How does a nanobody grip a surface where greasy rings and charged side chains lie side by side? Covering the rings pays, but covering a charge costs energy unless a partner replaces the water it loses. That is the problem posed by this largely helical site on YokI, the SPBc2 prophage-derived UPF0720 protein of bacteria. Every structure and outcome here comes from prediction, and no binding has been measured.

The target, possibly one domain of the protein: MKSKDGGKGKTTEPYDVVPYRPSNSPLENHHGVMDVWAKHNVPDYVSRGANTPTIALTQEQHNATKAVYRQWLFDKTGKKVGGKVDWKSVSPKEIQELTEKMFDVANVPRLARQEYYRAFNQYNFRE

The starting nanobody: DVQLQASGGGSVQAGGSLRLSCVASQNLDNFYALGWYRQVPGSQRERVALIFFALIEYAGSVEGRFTISRDNAKNSIYLQMNNLKPEDSAVYYCRAFGKGSYWGQGTQVTVSS

A model of the two together, with the target as the first chain:
Amino acid sequence: MKSKDGGKGKTTEPYDVVPYRPSNSPLENHHGVMDVWAKHNVPDYVSRGANTPTIALTQEQHNATKAVYRQWLFDKTGKKVGGKVDWKSVSPKEIQELTEKMFDVANVPRLARQEYYRAFNQYNFRE
Amino acid sequence: DVQLQASGGGSVQAGGSLRLSCVASQNLDNFYALGWYRQVPGSQRERVALIFFALIEYAGSVEGRFTISRDNAKNSIYLQMNNLKPEDSAVYYCRAFGKGSYWGQGTQVTVSS
Repeated sequence: MKSKDGGKGKTTEPYDVVPYRPSNSPLENHHGVMDVWAKHNVPDYVSRGANTPTIALTQEQHNATKAVYRQWLFDKTGKKVGGKVDWKSVSPKEIQELTEKMFDVANVPRLARQEYYRAFNQYNFRE
Repeated sequence: DVQLQASGGGSVQAGGSLRLSCVASQNLDNFYALGWYRQVPGSQRERVALIFFALIEYAGSVEGRFTISRDNAKNSIYLQMNNLKPEDSAVYYCRAFGKGSYWGQGTQVTVSS
């Protein structure tokens, strides 16, 4: 008997680390701020490609991360709206702290965070 | 300009331990990744340990025996190598990733049978 599924068919669950595309669930594929930071700080990084690692969140969880991001933007730029970040001036320490705060408000488990960083490491360091 | 200075290599018998050190010319918080690599003649450099943001990873061949750590106050990265084996013999390099990719000079580790 021959399997036609080829390893497909699993439903995406909250906290799964998945490629950005294809999106085949109602969950939102969260890039966080690691993608935009790497776009400006890591040579040859390909931002928002189909294989860029994301973490699947519910809409409510994803909205909570956006609230953290908006507060950080305000603290960084002094503006509630329209602030522009100079991403090249954002240190690795600062972006790591922000990423972890966003994971905290979405209740992302430690193992899922490790999988996200591992996937991002593999994508970023394709050596 | 970033400078990395590695030290602590030497000769030991199998089962022994060594601790490698690498001093950076900048605050370690300026780097998003810090690692140790090794190379035997005729091969490409192999990553053996990495600190990448909140992640620490090891090559399978050294996991459980090697420990990478950092001391921000001393701008230093360490590799504690325990239960050394002859196949661990190599030149070891530290590496940092920030605005560019930077290598330390090598330090030789030789493990005798």

Numbering is sequential along each chain and follows no antibody scheme. Each step edits the working design, the best binder so far, and is compared with it.

What do Asn30Gln, Tyr32Gly, Leu50Val and Phe97Trp together do to recognition of the target? Predicted recognition suffers badly, with no reliable bound arrangement. Residues 30 and 50 only graze the target, but Tyr32 in CDR1 rests against its Trp37, Val42 and Pro92, and Phe97 in CDR3 against its Phe125. Glycine removes one ring and tryptophan enlarges the other, so either could spoil the fit. The starting design stays.

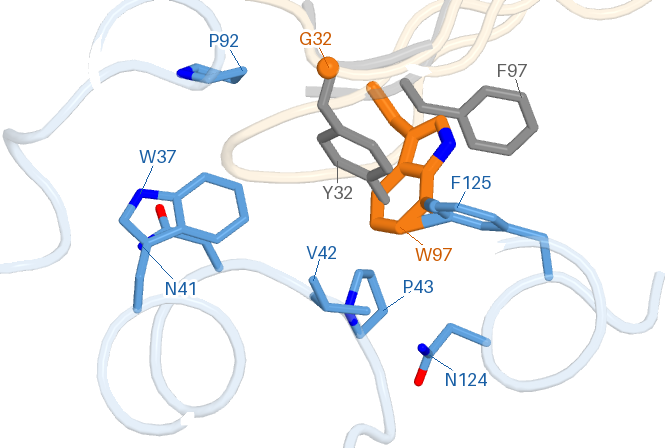
Tyr32Gly and Phe97Trp near the target's Trp37, Pro92 and Phe125, with old side chains gray, new ones orange and target residues blue. The close-ups each come from a single predicted structure, whose polar contacts are dashed; some don't hold up in repeat predictions, and the text doesn't count them.

Would dropping the variant with Phe31Tyr, Leu50Ser, Phe53Asp and Glu57Trp mean missing a better binder? No, predicted binding declines sharply, and the model cannot place the binder with confidence. In CDR2, Phe53 lies among the target's Met34, Trp37, Pro92, Ile95, Gln96 and Tyr117, a mostly nonpolar setting that should suit aspartate poorly. Tryptophan also cannot replace the salt bridge from Glu57 to the target's Arg118. Both are plausible causes.

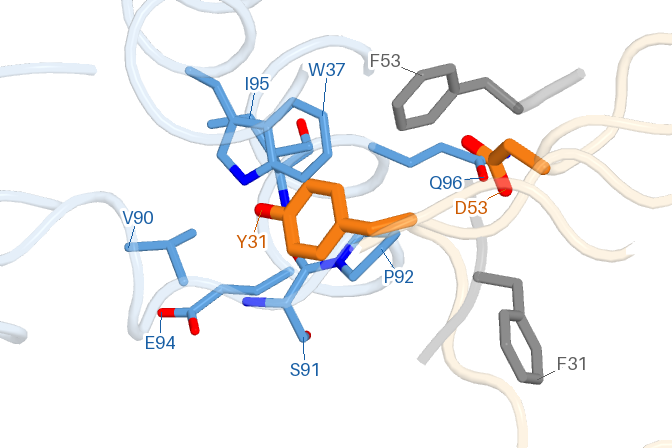
Phe53Asp and Phe31Tyr, laid onto the earlier design's pose, near the target's Trp37, Pro92 and Ile95.

Suppose Tyr32Phe is introduced. What happens to binding? It is predicted to improve, and the edit is carried forward. The ring keeps the target's Trp37 and Pro92 and exchanges Val42 for Phe125. Shedding the hydroxyl probably lets it settle more comfortably among these nonpolar groups. Elsewhere, the binder's framework Tyr37 gains a hydrogen bond to the target's Glu127, while its Ala33 and Phe53 give up some packing.

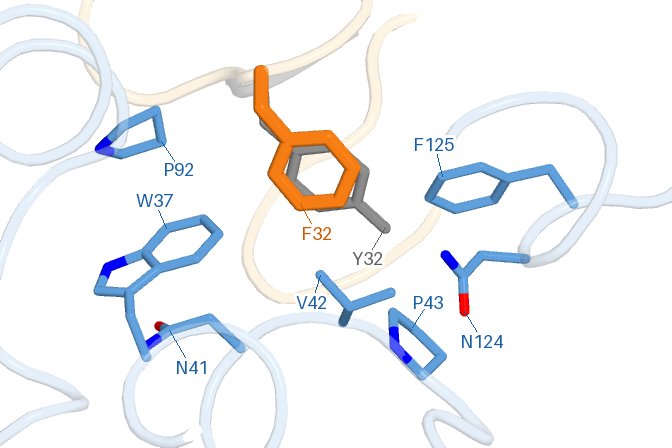
Tyr32Phe with the target's Trp37, Val42, Pro92 and Phe125.

How do Asp29Glu, Phe31Tyr, Phe53Ile and Phe97Tyr affect recognition? It falls steeply in the prediction, which offers no dependable complex. The edits look mild, yet Asp29 holds the target's Lys93 through a salt bridge and a backbone hydrogen bond, and Phe53 now spans its Val33, Trp37, Ile95, Gln96 and Tyr117. Isoleucine is greasy but may lack the ring's reach. Two added hydroxyls further cloud the blame.

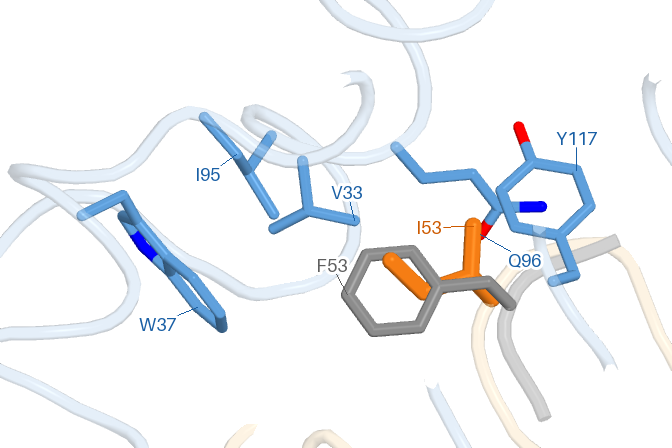
Phe53Ile with the target's Val33, Trp37, Ile95 and Tyr117.

Would leaving Ala54Leu off the panel mean missing a better binder? No, predicted binding declines. In CDR2, Ala54 sits against the target's Glu100 and Tyr117; leucine keeps both and reaches Gln96 too. The extra contact brings no benefit, perhaps because it pushes nonpolar bulk against polar side chains where room is limited.

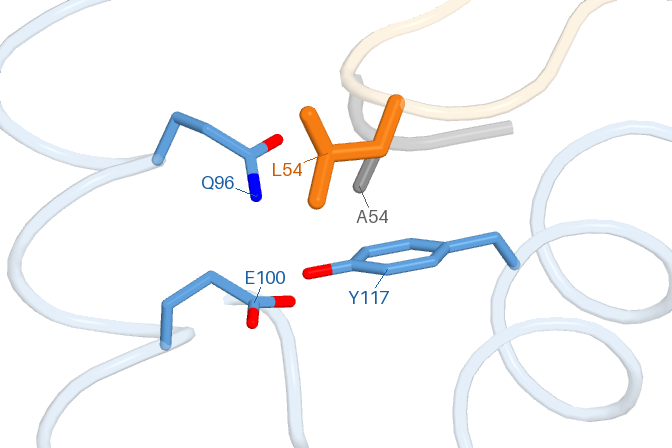
Ala54Leu with the target's Gln96, Glu100 and Tyr117.

Suppose Asp29Glu, Leu55Ile, Phe97Ile and Lys99Gln go in together. What follows? Binding is expected to weaken greatly. Glu29 keeps the salt bridge to the target's Lys93 but loses the packing and backbone hydrogen bond there. Ile55 meets the same target residues as leucine, Gln114, Tyr117 and Arg118. Ile97 adds the target's Pro43 to Phe125, and Gln99 gains a hydrogen bond to the backbone of its Lys88. The looser hold on Lys93 may matter, but these contacts hardly explain so large a fall.

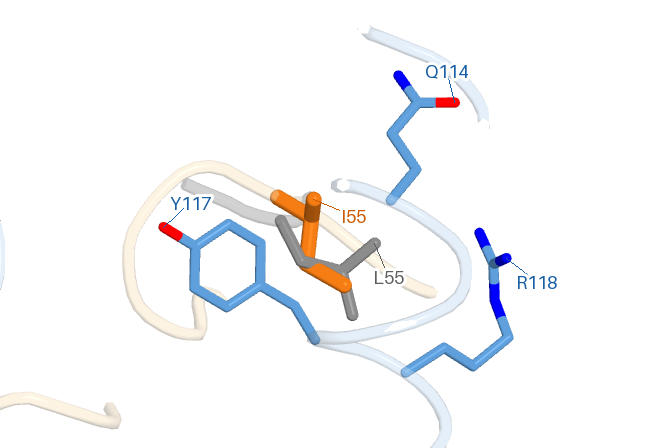
Leu55Ile with the target's Gln114, Tyr117 and Arg118.

What is the effect of Phe32Pro, Phe52Tyr, Arg95Leu and Phe97Ile on recognition? Predicted recognition suffers. Pro32 no longer reaches the target's Trp37. In CDR2, Tyr52 keeps the target's Asn121 and Phe125 but loses Tyr117 and Phe120. In CDR3, Leu95 merely leans on the target's Glu127, where arginine forms a salt bridge, and Ile97 again picks up Pro43. Lost aromatic packing and a lost charge pair probably outweigh the gains.

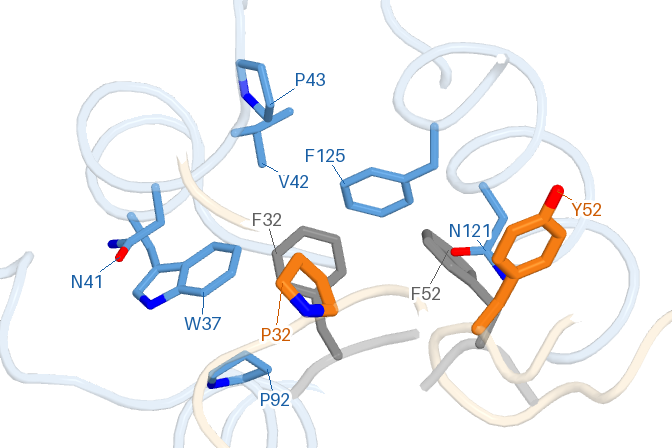
Phe32Pro and Phe52Tyr with the target's Trp37, Pro92, Asn121 and Phe125.

Would discarding Glu57Tyr mean missing a better binder? No, predicted binding collapses, and no trustworthy pose remains. Glu57 both lies against the target's Arg118 and pairs with its charge. Tyrosine can stack on arginine in principle, but it is neutral and bulkier. Since this edit comes alone, it points directly to position 57, and suggests that the salt bridge helps hold CDR2 in place.

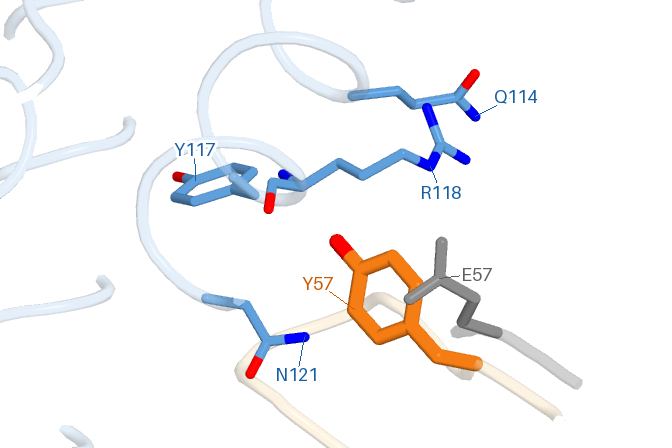
Glu57Tyr with the target's Tyr117, Arg118 and Asn121.

Suppose the binder takes Phe53Ser, Ala54Tyr, Glu57Ala and Arg95His. How does it fare? Binding would probably be far weaker, and its placement becomes uncertain. Serine strips the ring from beside the target's Trp37 and Ile95, while tyrosine adds bulk where leucine already fares poorly. Alanine cannot pair with the target's Arg118, and histidine, short and mostly neutral, is an unlikely partner for its Glu127. Any of these could contribute.

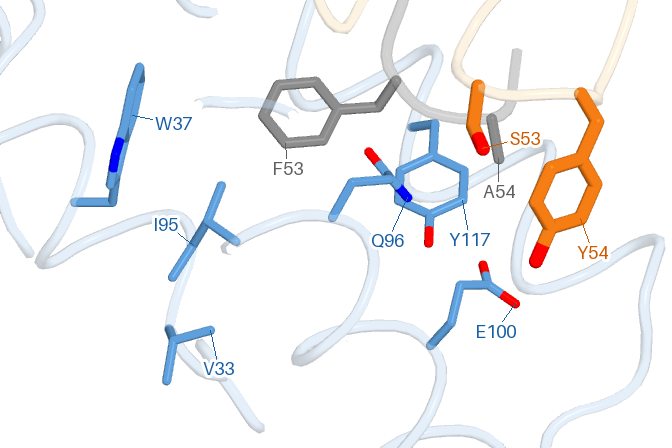
Phe53Ser and Ala54Tyr with the target's Trp37, Ile95, Glu100 and Tyr117.

How well is the target recognised after Asn30Phe, Phe53Thr, Leu55Gly and Glu57Leu? Far less well, according to the model, which settles on no convincing complex. Threonine and glycine withdraw much of the CDR2 surface covering the target's Tyr117, and leucine removes the charge facing its Arg118. A new ring at position 30, which only brushes the target's Pro92, apparently cannot compensate.

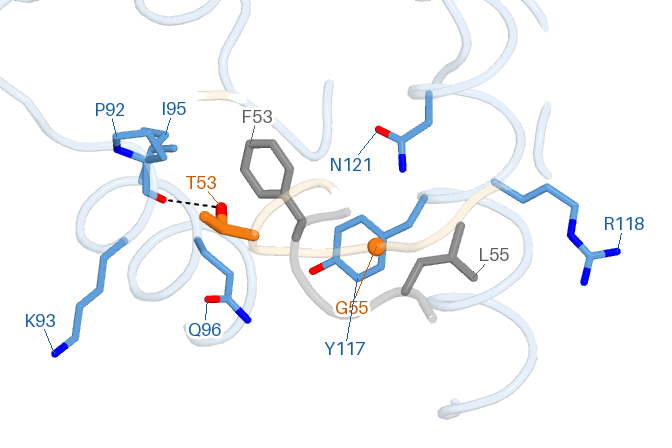
Phe53Thr and Leu55Gly with the target's Ile95, Gln96, Tyr117 and Arg118.

Would dropping Leu55Phe mean missing a better binder? Yes, it is predicted to bind better, and it joins the working design. Phenylalanine meets the same target residues, Gln114, Tyr117 and Arg118, but its flat face may suit the tyrosine and arginine better. Distant contacts shift too: the binder's Phe32 reaches the target's Asn41, its Arg45 reaches Glu127, and its Tyr37 switches from Glu127 to the backbone of Phe125. The binder's Asp29 loses its salt bridge to Lys93, so the gain may not be purely local.

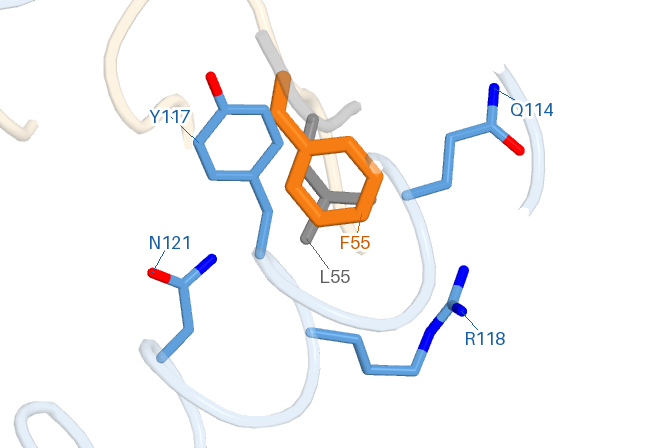
Leu55Phe with the target's Gln114, Tyr117 and Arg118.

Suppose Ala54Val is introduced. What happens to binding? It is predicted to weaken severely. Alanine now only skims the target's Gln96, whereas valine presses on Gln96 and Tyr117. The binder's framework residues Tyr37, Arg45 and Arg47 lose contacts with the target's Phe125, Glu127 and Asn121, respectively. As with leucine, the added bulk seems unwelcome, and here it may tilt the whole binder.

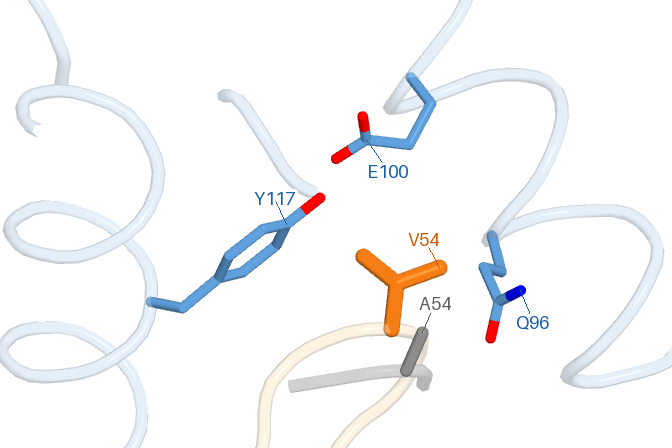
Ala54Val with the target's Gln96, Glu100 and Tyr117.

What do Phe31Leu, Phe52Glu, Phe53Val and Gly98Val do to recognition? Computed recognition is much poorer, without a credible bound position. Residues 31 and 98 are marginal contacts, but Phe52 nestles among the target's Val33, Tyr117, Phe120, Asn121 and Phe125. Glutamate would bring a charge into that aromatic cluster just as valine shrinks the neighbor at 53. Losing both rings is the likeliest explanation.

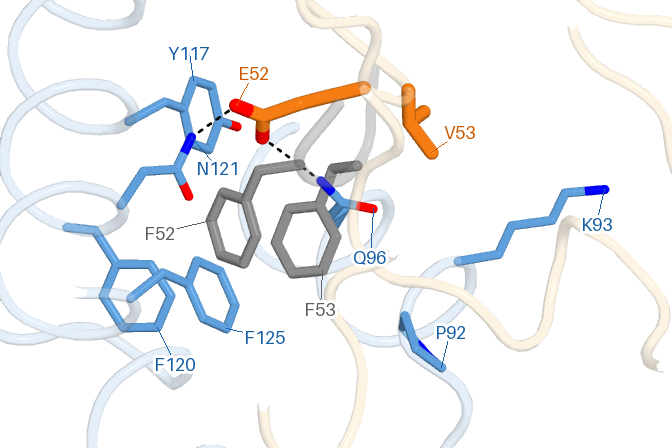
Phe53Val and Phe52Glu with the target's Gln96, Tyr117, Phe120 and Phe125.

Would passing over Ala33Met, Phe55Leu, Lys99Arg and Ser101Glu mean missing a better binder? Yes, predicted binding improves, and all four are carried forward. In CDR1, Met33 reaches the target's Phe125, which alanine no longer touches steadily. In CDR3, Arg99 lies along the target's Lys88 and hydrogen-bonds to its backbone, where lysine hardly makes contact. Leu55 keeps the same partners as phenylalanine, and Glu101 has no lasting ones. The binder's Asp29 regains its hold on the target's Lys93, though its Phe32 loses Asn41 and Val42. No single edit can claim the gain, so this does not show that leucine beats phenylalanine.

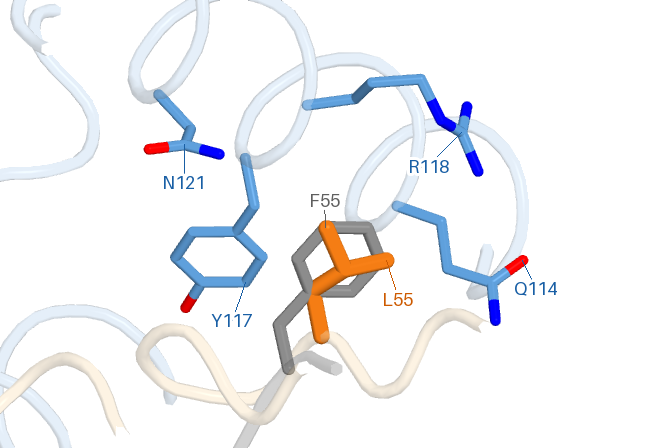
Phe55Leu with the target's Gln114, Tyr117 and Arg118.

Suppose Arg95Lys is made. What happens to binding? Probably little change at all, so arginine stays. Lysine preserves the salt bridge to the target's Glu127, although the binder's Arg47 stops packing against that residue. A positive charge on a long side chain seems sufficient here.

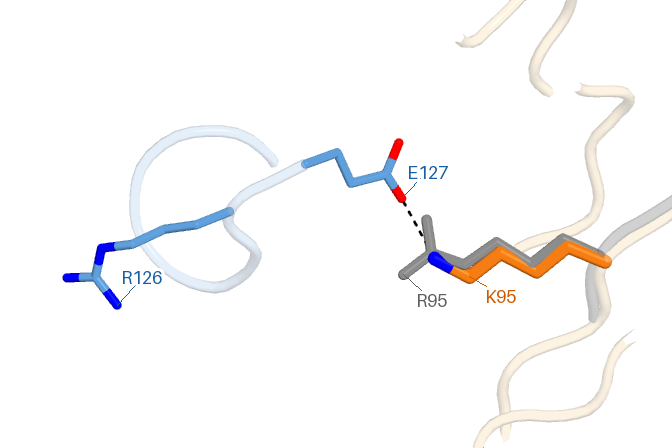
Arg95Lys with the target's Arg126 and Glu127.

How do Phe52Val, Phe53Ser, Glu57Arg and Phe97Val affect recognition? Predicted recognition suffers heavily, and the binder's position is left unresolved. Three rings that cover target residues including Trp37, Tyr117, Phe120 and Phe125 give way to small side chains, while arginine at 57 would face the like charge of the target's Arg118. Packing and charge pairing probably fail together.

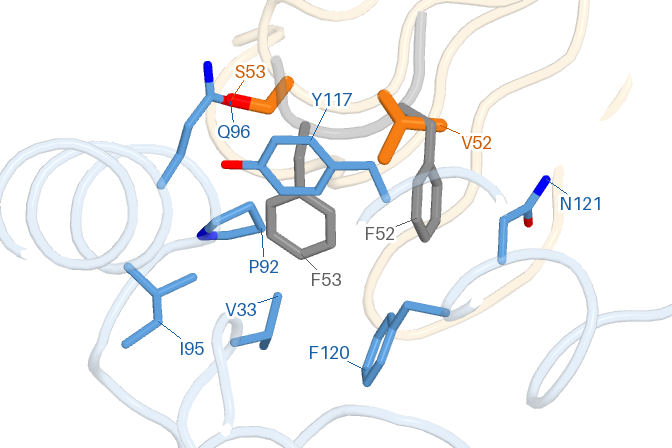
Phe53Ser and Phe52Val, laid onto the earlier design's pose, near the target's Ile95, Tyr117 and Phe120.

The best design overall carries Tyr32Phe, Ala33Met, Lys99Arg and Ser101Glu, with position 55 back at leucine. It is predicted to bind far better than the start, through a confidently modelled interface.

Its sequence: DVQLQASGGGSVQAGGSLRLSCVASQNLDNFFMLGWYRQVPGSQRERVALIFFALIEYAGSVEGRFTISRDNAKNSIYLQMNNLKPEDSAVYYCRAFGRGEYWGQGTQVTVSS

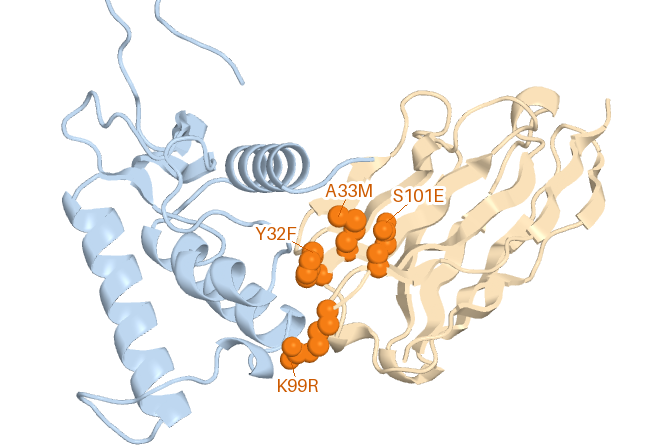
The whole final complex, target pale blue and binder pale orange, with side chains that differ from the start as orange spheres.

What, then, does this target want? The predictions favor a nonpolar center, with binder phenylalanines at 32, 52, 53 and 97 covering the target's Trp37, Pro92, Ile95, Tyr117, Phe120 and Phe125. Phenylalanine's advantage over tyrosine at 32 is shown on its own; the other rings change only in company, though every variant lacking Phe53 loses a reliable pose. Binder position 55 takes leucine or phenylalanine, and Met33 and Arg99 add contacts whose separate worth is unknown.

Around that center, the predictions favor matched charges: the binder's Glu57 for the target's Arg118, arginine or lysine at 95 for its Glu127 and, less certainly, Asp29 for its Lys93. They argue against growing beyond alanine at 54, giving up the acid at 57, and replacing the central rings with small or charged side chains.